How does an antibody grip a surface that offers many charges and few greasy side chains? The site on this target, the bacterial nucleoid-associated protein EOP11_16535, mixes glutamates and an aspartate with a few basic residues, a pair of methionines and a glycine loop that presents little but backbone. Polar groups like these are comfortable in water, so a binder has to give them well-placed partners in exchange for the water it displaces.

The target sequence is: MRRGGGGGGGGMGNMQQLMQQAKQMQQKMEQMQAELATKTVEGAAGGGAVKAVVSGKQELISLVIAPEALEGADAEMLSDMVKGAVNEALRKSLELQNSMMGGAMGGMSLPPGLF

The starting antibody Fv is: VH: EVQLQESGPSLVKPSQTLSLTCSVTGDSITSHFWSWIRKFPGNKLEYMGYIAQGGSTDYHPSLKSRISITRDTSKNQYYLQLNSVTTEDTATYYCARDRFDYWGQGTSVTVSS VL: DIVLTQSPATLSVTPGDSVSLSCRASQSIYKLLHWYQQKSHESPRLLIKYATRLESGIPSRFSGSGSGTDFTLSINSVETEDFGMYFCQQVYENPYTFGGGTKLEIK

Computed backbone of the complex, before any changes:
């Protein structure tokens, strides 16, 4: 490529740098998404009577209800416990995602001329 | 039979870090949530937080800035670290399994200069 | 935080008496309350789980009742081994707070 000199040649070089940075960022994001999918976090309600496991991609993996939680419980009480356990796990999943995204984004920068 | 045993120093100076170990036998620490609870002079119990079977934690809001609960699954142990202690952290510390059916015997910790 | 208020603070009884200990929650916790016994120099011992379920190995003279905000631990015919501290704990939401305790002592 002979477009690297003078005032007219810099545009092609800048475009190549931008595309390469975008590709590196995409690769980092794909690696991060794959890693998040393999990690899990947990939430609980009722002192462990209901336990939820959620992936780093905020997918519910398992929900375990102790038999004692079913005795004397109505649907509203059980629903509240399930909601509490799942929401705690989802909150932890978001915290995990934010922590890992912060590390991944730190290695990338955009050229000033892009804006 | 499931057994929990606390260990660590009985005396810690103010501003230092309190570090305790809970050793678990008869159960795998990757199968349950594991808690730390403390009892102050005057018989007040305080729930401090837990570590889940996958390693995630949840803490009492008042302790969140200075507490850490960790584990070593190869040793079947979990740990409490409490930073920047004061005399108000003087207590008996207990480890306990989820649903609170098994407790350690407790370890007395005094924070004093 | 959910506040649990136990009453009375101290209960003096003669072996053979039947007694009731109260725990009141600052908001509804359904039946998500545990009762513990703690003797001097011992760890807490789970007696009753989920307000009414007797834990395995606990004598049948212990029983629990209540739901919502008002809970009771009952001991029919207190024995000398029953003296000590009794705590309630809510297991509805973290932090899983405890009551201030009731001391059961011999008269």
């Amino acid at each position: 490529m002979r477009r690297g000199g003078g005032g007219g040649g810099g545009g092609m070089g800048n475009m190549q740098q931008l595309m390469q940075q975008a590709k590196q960022m995409q690769q980092k994001m794909e690696q991060m998404q794959a890693e998040l999918a393999t990690k899990t976090v947990e939430g609980a309600a009722g002192g462990g009577a209901v336990k939820a496991v959620v992936s780093g991609k905020q997918e519910l993996i398992s929900l375990v209800i102790a038999p004692e939680a079913l005795e004397g419980a109505d649907a509203e009480m059980l629903s509240d416990m399930v909601k509490g356990a799942v929401n705690e796990a989802l909150r932890k999943s978001l915290e995990l995602q934010n922590s890992m995204m912060g590390g991944a984004m730190g290695g990338m920068s955009l050229p000033p001329g892009l804006f | 039979e499931v057994q929990l045993q606390e260990s660590g120093p009985s005396l810690v100076k103010p501003s230092q870090t309190l570090s305790l170990t809970c050793s678990v036998t008869g159960d795998s620490i990757t199968s349950h949530f594991w808690s730390w609870i403390r009892k102050f002079p005057g018989n007040k119990l305080e729930y401090m937080g837990y570590i889940a079977q996958g390693g995630s934690t949840d803490y009492h809001p008042s302790l969140k800035s200075r507490i850490s609960i960790t584990r070593d699954t190869s040793k079947n142990q979990y740990y409490l670290q409490l930073n920047s202690v004061t005399t108000e952290d003087t207590a008996t510390y207990y480890c306990a399994r989820d649903r609170f059916d098994y407790w350690g015997q407790g370890t007395s910790v005094t924070v004093s200069s | 935080d959910i506040v649990l208020t136990q009453s009375p603070a101290t209960l003096s009884v003669t072996p053979g008496d039947s007694v009731s200990l109260s725990c009141r929650a600052s908001q509804s916790i359904y039946k998500l309350l545990h009762w513990y016994q703690q003797k001097s120099h011992e760890s807490p011992r789970l007696l009753i789980k989920y307000a009414t379920r007797l834990e395995s190995g606990i004598p049948s003279r212990f029983s629990g009742s209540g739901s919502g905000t008002d809970f009771t631990l009952s001991i029919n015919s207190v024995e000398t081994e029953d003296f000590g501290m009794y705590f309630c704990q809510q297991v509805y939401e973290n932090p899983y707070t405890f009551g201030g305790g009731t001391k059961l002592e011999i008269k």

All the structures here are computed, so read every effect on binding as a prediction, not a measurement. Binder residues are marked HC for the heavy chain or LC for the light chain, and numbering runs sequentially along each chain, without an antibody numbering scheme. Each design is made from, and compared with, the best one so far, which I call the reference.

The first design is HC A52V + LC K49T + LC V91K. In the starting Fv, HC A52 in CDR-H2 rests against target E42, and framework residue LC K49 forms a salt bridge with target E68. LC V91 in CDR-L3 lies along target G46 and G47, hydrogen bonding to them backbone to backbone. The combination underperforms in silico and is dropped. The model cannot place this variant reliably, so there are no new contacts to interpret. Losing a salt bridge and pushing a long, charged side chain against the glycine loop are both plausible costs, but neither is tested alone.

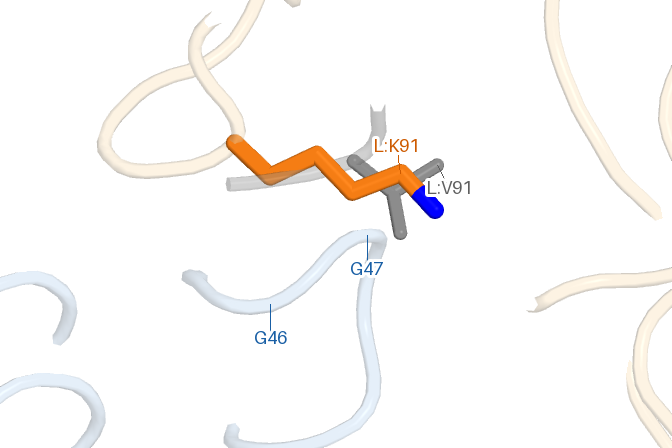
LC V91K is shown with target G46 and G47, with the old side chain in gray, the new one in orange and target residues in blue, as in the other close-ups. Each close-up shows one of several predicted models, with close polar atoms joined by dashes; the text counts only contacts that most of the models share.

Next comes HC A52H + LC Y92R. The alanine again starts out against target E42, while the CDR-L3 tyrosine only grazes target G46 and D80. The modelled interaction gets much stronger, and this becomes the reference. HC H52 lies across target E42, G43 and A44 and hydrogen bonds to the E42 backbone. LC R92 makes a salt bridge with target D80, turning a marginal contact into a complementary charge pair. Nearby, HC Q53 picks up a hydrogen bond to target K51. Either mutation could account for the gain on this evidence.

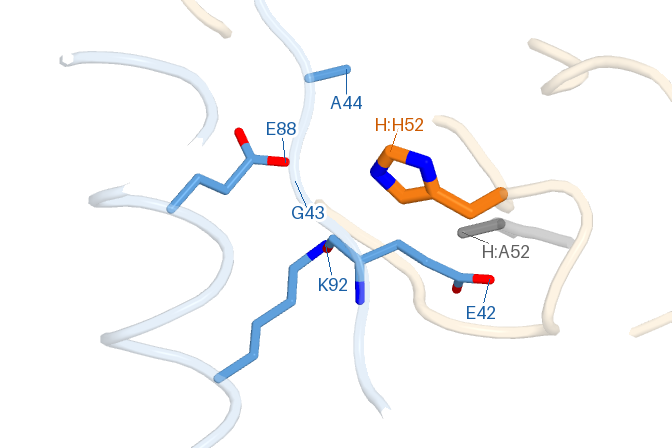
HC A52H is shown with target E42, G43, A44, E88 and K92.

Now take HC Q53A + HC R99G + LC Y50F. HC Q53 has that hydrogen bond to target K51. HC R99 in CDR-H3 bonds through its backbone to target G47, touches G48 and pairs with E68, which LC Y50 in CDR-L2 also leans on. This set outperforms the reference in silico, and all three mutations carry forward. HC A53 only brushes target E42, HC G99 keeps the backbone bond, and LC F50 stays against target E68. HC H52 gains hydrogen bonds to target E88 and K92, and HC D58 gains a salt bridge with target K92. Perhaps shorter side chains let the heavy chain settle more favorably, enough to offset the two polar contacts given up.

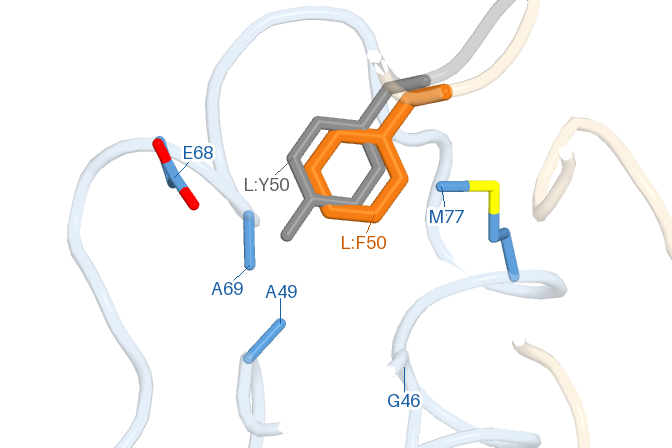
LC Y50F is shown with target G46, A49, E68, A69 and M77.

HC S56R changes a CDR-H2 serine that nestles against target E42 and hydrogen bonds to both its side chain and its backbone. The mutation is predicted to be very harmful and is not kept. The arginine finds no lasting partner on the target, and HC H52 loses its contacts with target A44, E88 and K92. Placing a positive charge beside a glutamate sounds attractive, but this spot seems to depend on short-range hydrogen bonds that such a long side chain cannot reproduce.

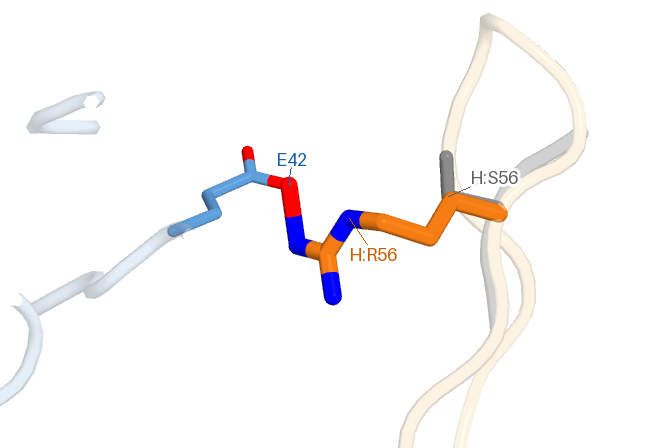
HC S56R is shown with target E42, with the old binder laid onto the new pose.

The same mutation appears in HC S56R + LC R53Y + LC R92N. Besides the serine at target E42, this replaces two arginines that form salt bridges, LC R53 with target E71 and LC R92 with target D80. The design underperforms badly in silico, so the reference stands. No trustworthy binding geometry emerges. Since HC S56R is very damaging by itself, the result says little about the two light chain mutations.

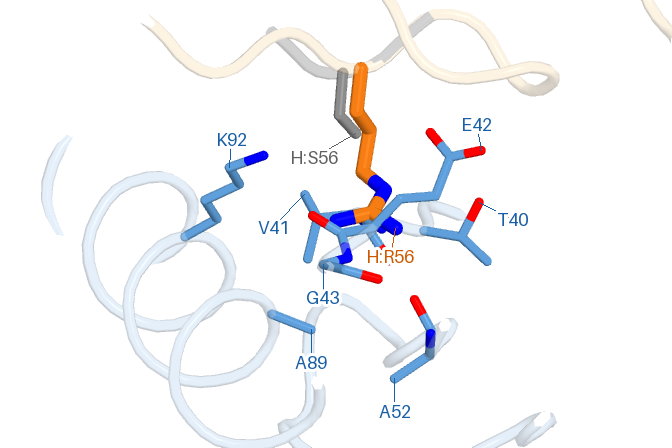
HC S56R is shown with target residues including V41, E42 and K92, with the variant laid onto the earlier design's pose.

In HC F33L + HC S56T + LC R53G, the serine and the bridge to target E71 are changed again, along with a CDR-H1 phenylalanine that covers target A44, G47 and G48. Together the mutations are predicted to be harmless, though with no gain they are not adopted. HC T56 preserves the hydrogen bonds to target E42 and also touches K92, which fits a preference for a small hydroxyl side chain here. HC L33 makes only glancing contact, and LC G53 has no consistent partner. Either those two lost interactions matter little or the threonine compensates for them.

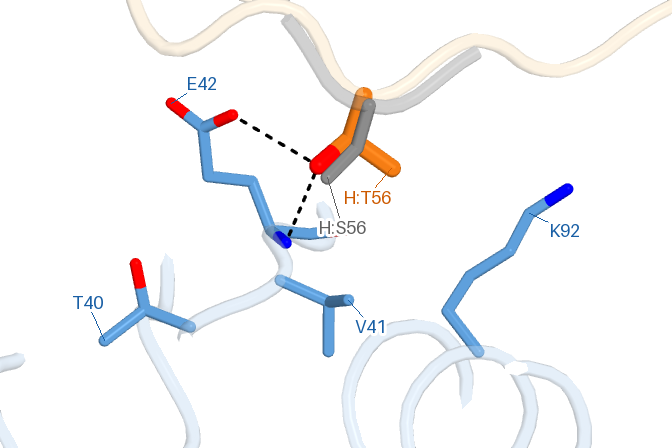
HC S56T is shown with target T40, V41, E42 and K92.

LC N94H alters a CDR-L3 residue that just reaches target E88. The modelled interaction is essentially unchanged, and the asparagine stays. Histidine skims the same glutamate, so this position is probably too peripheral for the swap to matter.

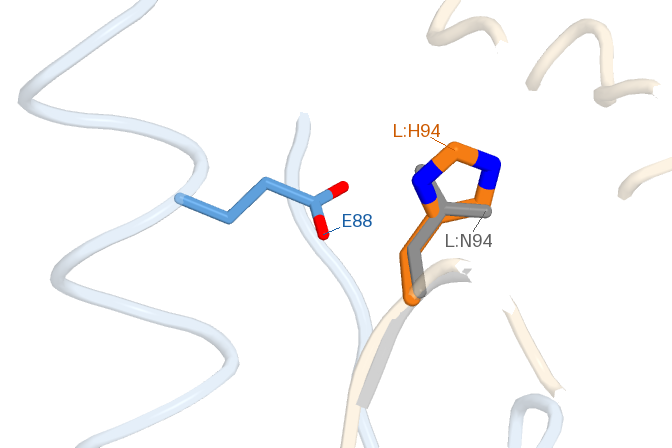
LC N94H is shown with target E88.

HC H52A restores the starting residue, removing a histidine that by now spans target E42, G43 and A44 and hydrogen bonds to E88 and K92. In silico the alanine outperforms it, giving a new reference. HC A52 touches only target E42, and CDR-H2 gives up some other contacts with that residue. However, HC Y50 now presses against target E88 and hydrogen bonds to K92, while HC S56 reaches target V41. The histidine may have been competing with the tyrosine for the same partners, so a well-connected residue can still be a net cost. The reversal also suggests that LC Y92R drove the earlier large gain, although the background has changed since then.

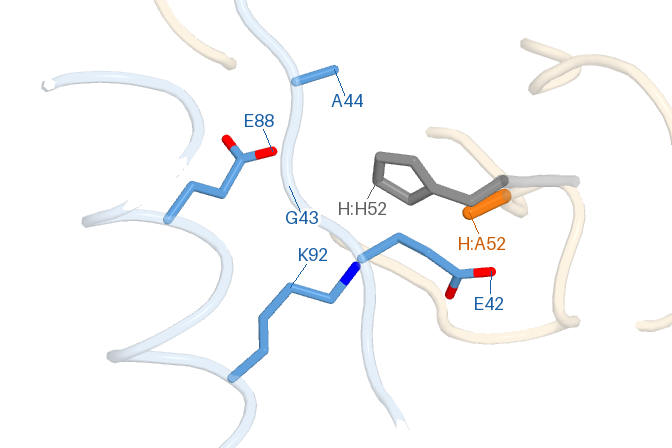
HC H52A is shown with target E42, G43, A44, E88 and K92.

With HC Y50L + HC G99N, the residues replaced are the CDR-H2 tyrosine bonded to target E88 and K92 and the glycine bonded to the target G47 backbone. The modelled interaction gets far weaker, and both mutations are discarded. HC L50 makes no persistent contact. HC N99 loses the backbone bond, only grazing target G47 and E68, and HC S56 lets go of target K92. Leucine has neither tyrosine's reach nor its hydroxyl, which is a likely cost. The asparagine may contribute too, though hardly through size alone, because arginine kept the backbone bond at that position.

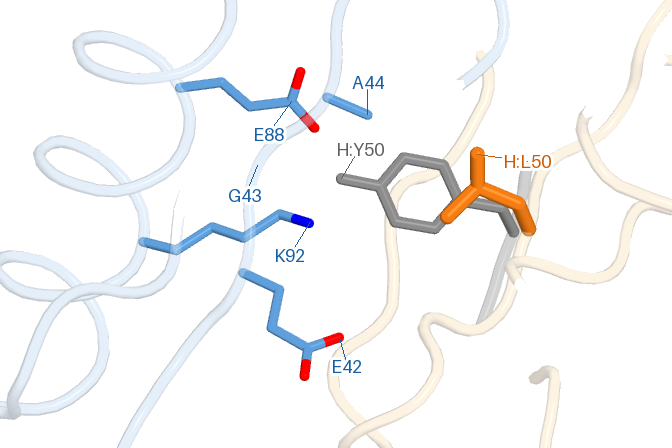
HC Y50L is shown with target E42, G43, A44, E88 and K92.

HC A53R + LC R92Y replaces an alanine at the fringe of target E42 and the arginine paired with target D80. This pair is predicted to be strongly harmful and is set aside. LC Y92 offers target D80 a neutral hydrogen bond in place of the salt bridge. HC R53 does form a salt bridge with target E42, but it also comes close to the positive charge of target K51, and HC G54 loses its backbone bond to that glutamate. A weaker partner for the aspartate and a disturbed CDR-H2 could both be responsible.

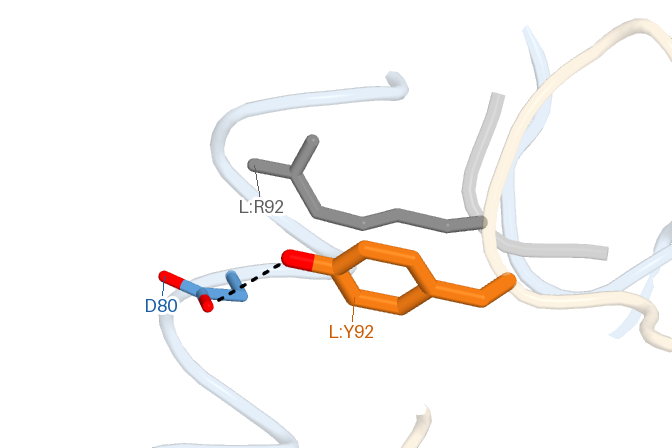
LC R92Y is shown with target D80.

Then there is HC D101E + LC F50Y. The CDR-H3 aspartate has no regular contact with the target, while the phenylalanine sits against target G46 and E68. The design performs on a par with the reference in silico and is not taken forward. HC E101 likewise stays out of the interface. LC Y50 hydrogen bonds to the target G46 backbone, and LC Y96 to that of target G47, but LC R53 stops leaning on target E68. These small changes may simply cancel.

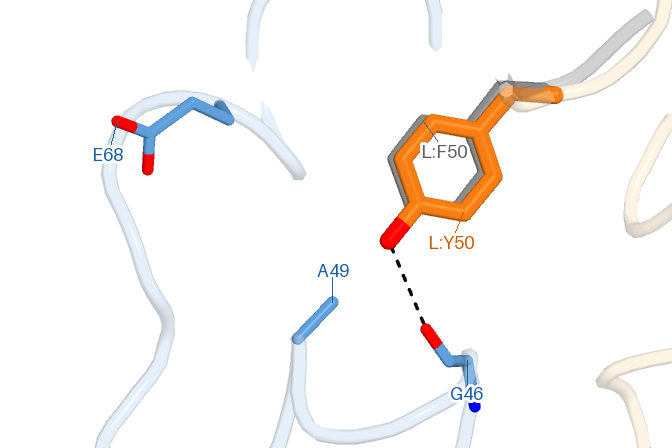
LC F50Y is shown with target G46, A49 and E68.

HC Y50V + HC A52G + LC F50G shrinks three side chains, which respectively contact target E88 and K92, target E42, and target G46 and E68. The modelled interaction weakens sharply, leaving the reference in place. The model does not settle on a dependable complex, so the reason is uncertain. Removing two aromatic rings strips away much contact surface, and the added glycines may also loosen the loops.

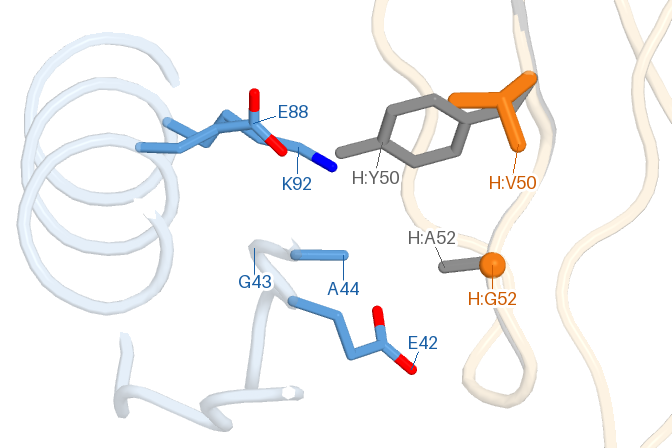
HC Y50V + HC A52G is shown with target E42, G43, A44, E88 and K92, with the variant laid onto the earlier design's pose.

Consider HC Y50Q + HC D58E + HC F100H. The tyrosine bonds to target E88 and K92, and the CDR-H3 phenylalanine lightly touches target G47. HC D58 pairs with target R91 and touches K92, while lying near the like-charged E88. This combination is predicted to be harmful and is not retained. HC E58 keeps the salt bridge but now lies directly against target E88, and HC H100 has no stable contact. HC Q50 only skims target E88, so being polar is apparently not enough to reproduce the tyrosine's bonds. That loss and the crowding of two acids are both reasonable suspects.

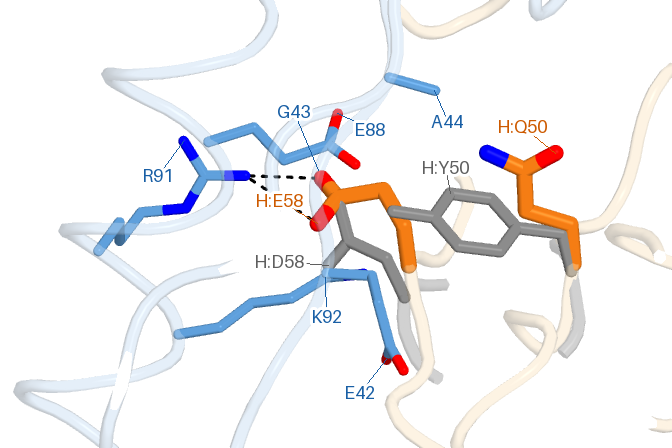
HC D58E + HC Y50Q is shown with target E42, G43, A44, E88, R91 and K92.

LC F50Y on its own adds a hydroxyl to the ring that touches target G46 and E68. It is predicted to be harmless, with no advantage, so phenylalanine remains. The tyrosine again hydrogen bonds to the target G46 backbone, and LC R53 again loses its close contact with target E68. Either ring appears to serve. By inference, the earlier gain that included LC Y50F owes more to HC Q53A, HC R99G or both.

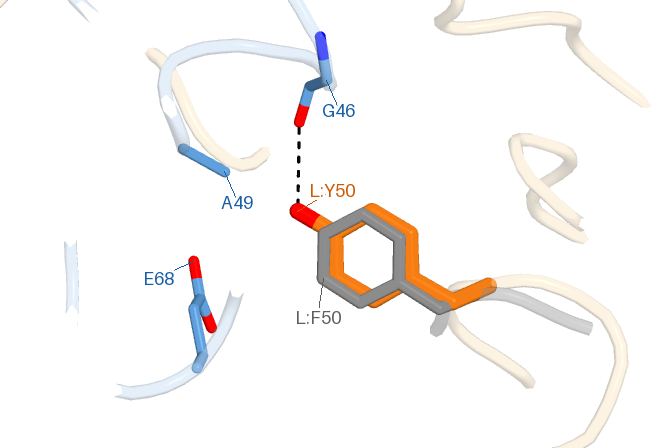
LC F50Y is shown with target G46, A49 and E68.

HC G54D + LC K31G changes the CDR-H2 glycine whose backbone bonds to target E42 and a CDR-L1 lysine that lies against target M77. The design underperforms by a wide margin in silico and is dropped. HC D54 loses the backbone bond and only just reaches target K51, while HC Y50, HC A52 and HC S56 each lose a close contact. LC G31 gains a backbone bond to target D80, and its neighbors pick up contacts as well. The Fv seems to shift toward the light chain's side at the expense of CDR-H2. An aspartate could be unwelcome near target E42, or could distort a turn that suits glycine, but the lysine mutation cannot be ruled out.

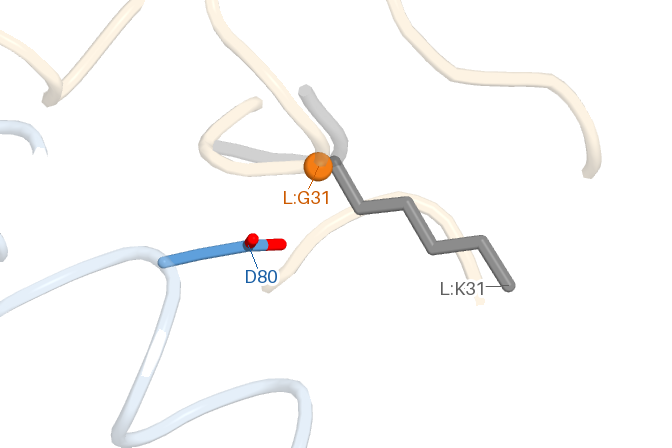
LC K31G is shown with target D80, with the old binder laid onto the new pose.

The best design overall is the reference produced by HC H52A, which differs from the start by HC Q53A + HC R99G + LC Y50F + LC Y92R. It far outperforms the starting Fv in silico, and its interface is modelled with confidence.

Its sequence is: VH: EVQLQESGPSLVKPSQTLSLTCSVTGDSITSHFWSWIRKFPGNKLEYMGYIAAGGSTDYHPSLKSRISITRDTSKNQYYLQLNSVTTEDTATYYCARDGFDYWGQGTSVTVSS VL: DIVLTQSPATLSVTPGDSVSLSCRASQSIYKLLHWYQQKSHESPRLLIKFATRLESGIPSRFSGSGSGTDFTLSINSVETEDFGMYFCQQVRENPYTFGGGTKLEIK

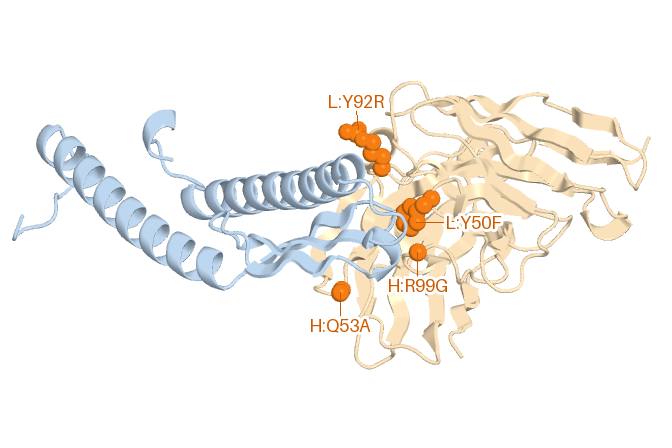
The whole final complex is shown with the target in pale blue, the binder in pale orange and the side chains that differ from the start as orange spheres.

So what does this target want? The predictions favor a compact CDR-H2 against target E42, with alanine at HC 52 and 53, glycine at HC 54, and serine or threonine at HC 56. They also favor tyrosine at HC 50 to reach target E88 and K92. Every design that replaces it does worse, although each carries other mutations too. On the light chain, they point to arginine at LC 92 for target D80, and accept either phenylalanine or tyrosine at LC 50.

The target's glycine loop is held by backbone bonds from HC G99 and LC V91, while LC Y30, K31 and L32 cover target M77. Salt bridges from HC D58 to target R91, HC D98 to target K51 and LC K49 to target E68 also support the modelled interface, though their individual worth is untested.

The clearest thing to avoid is arginine at HC 56, and histidine at HC 52 is a smaller predicted liability. Be cautious about adding charged side chains at HC 53 or 54, or removing the aromatic rings at HC 50 and LC 50. On this surface, the predictions favor a new charge where it meets its partner without disturbing the short hydrogen bonds around it.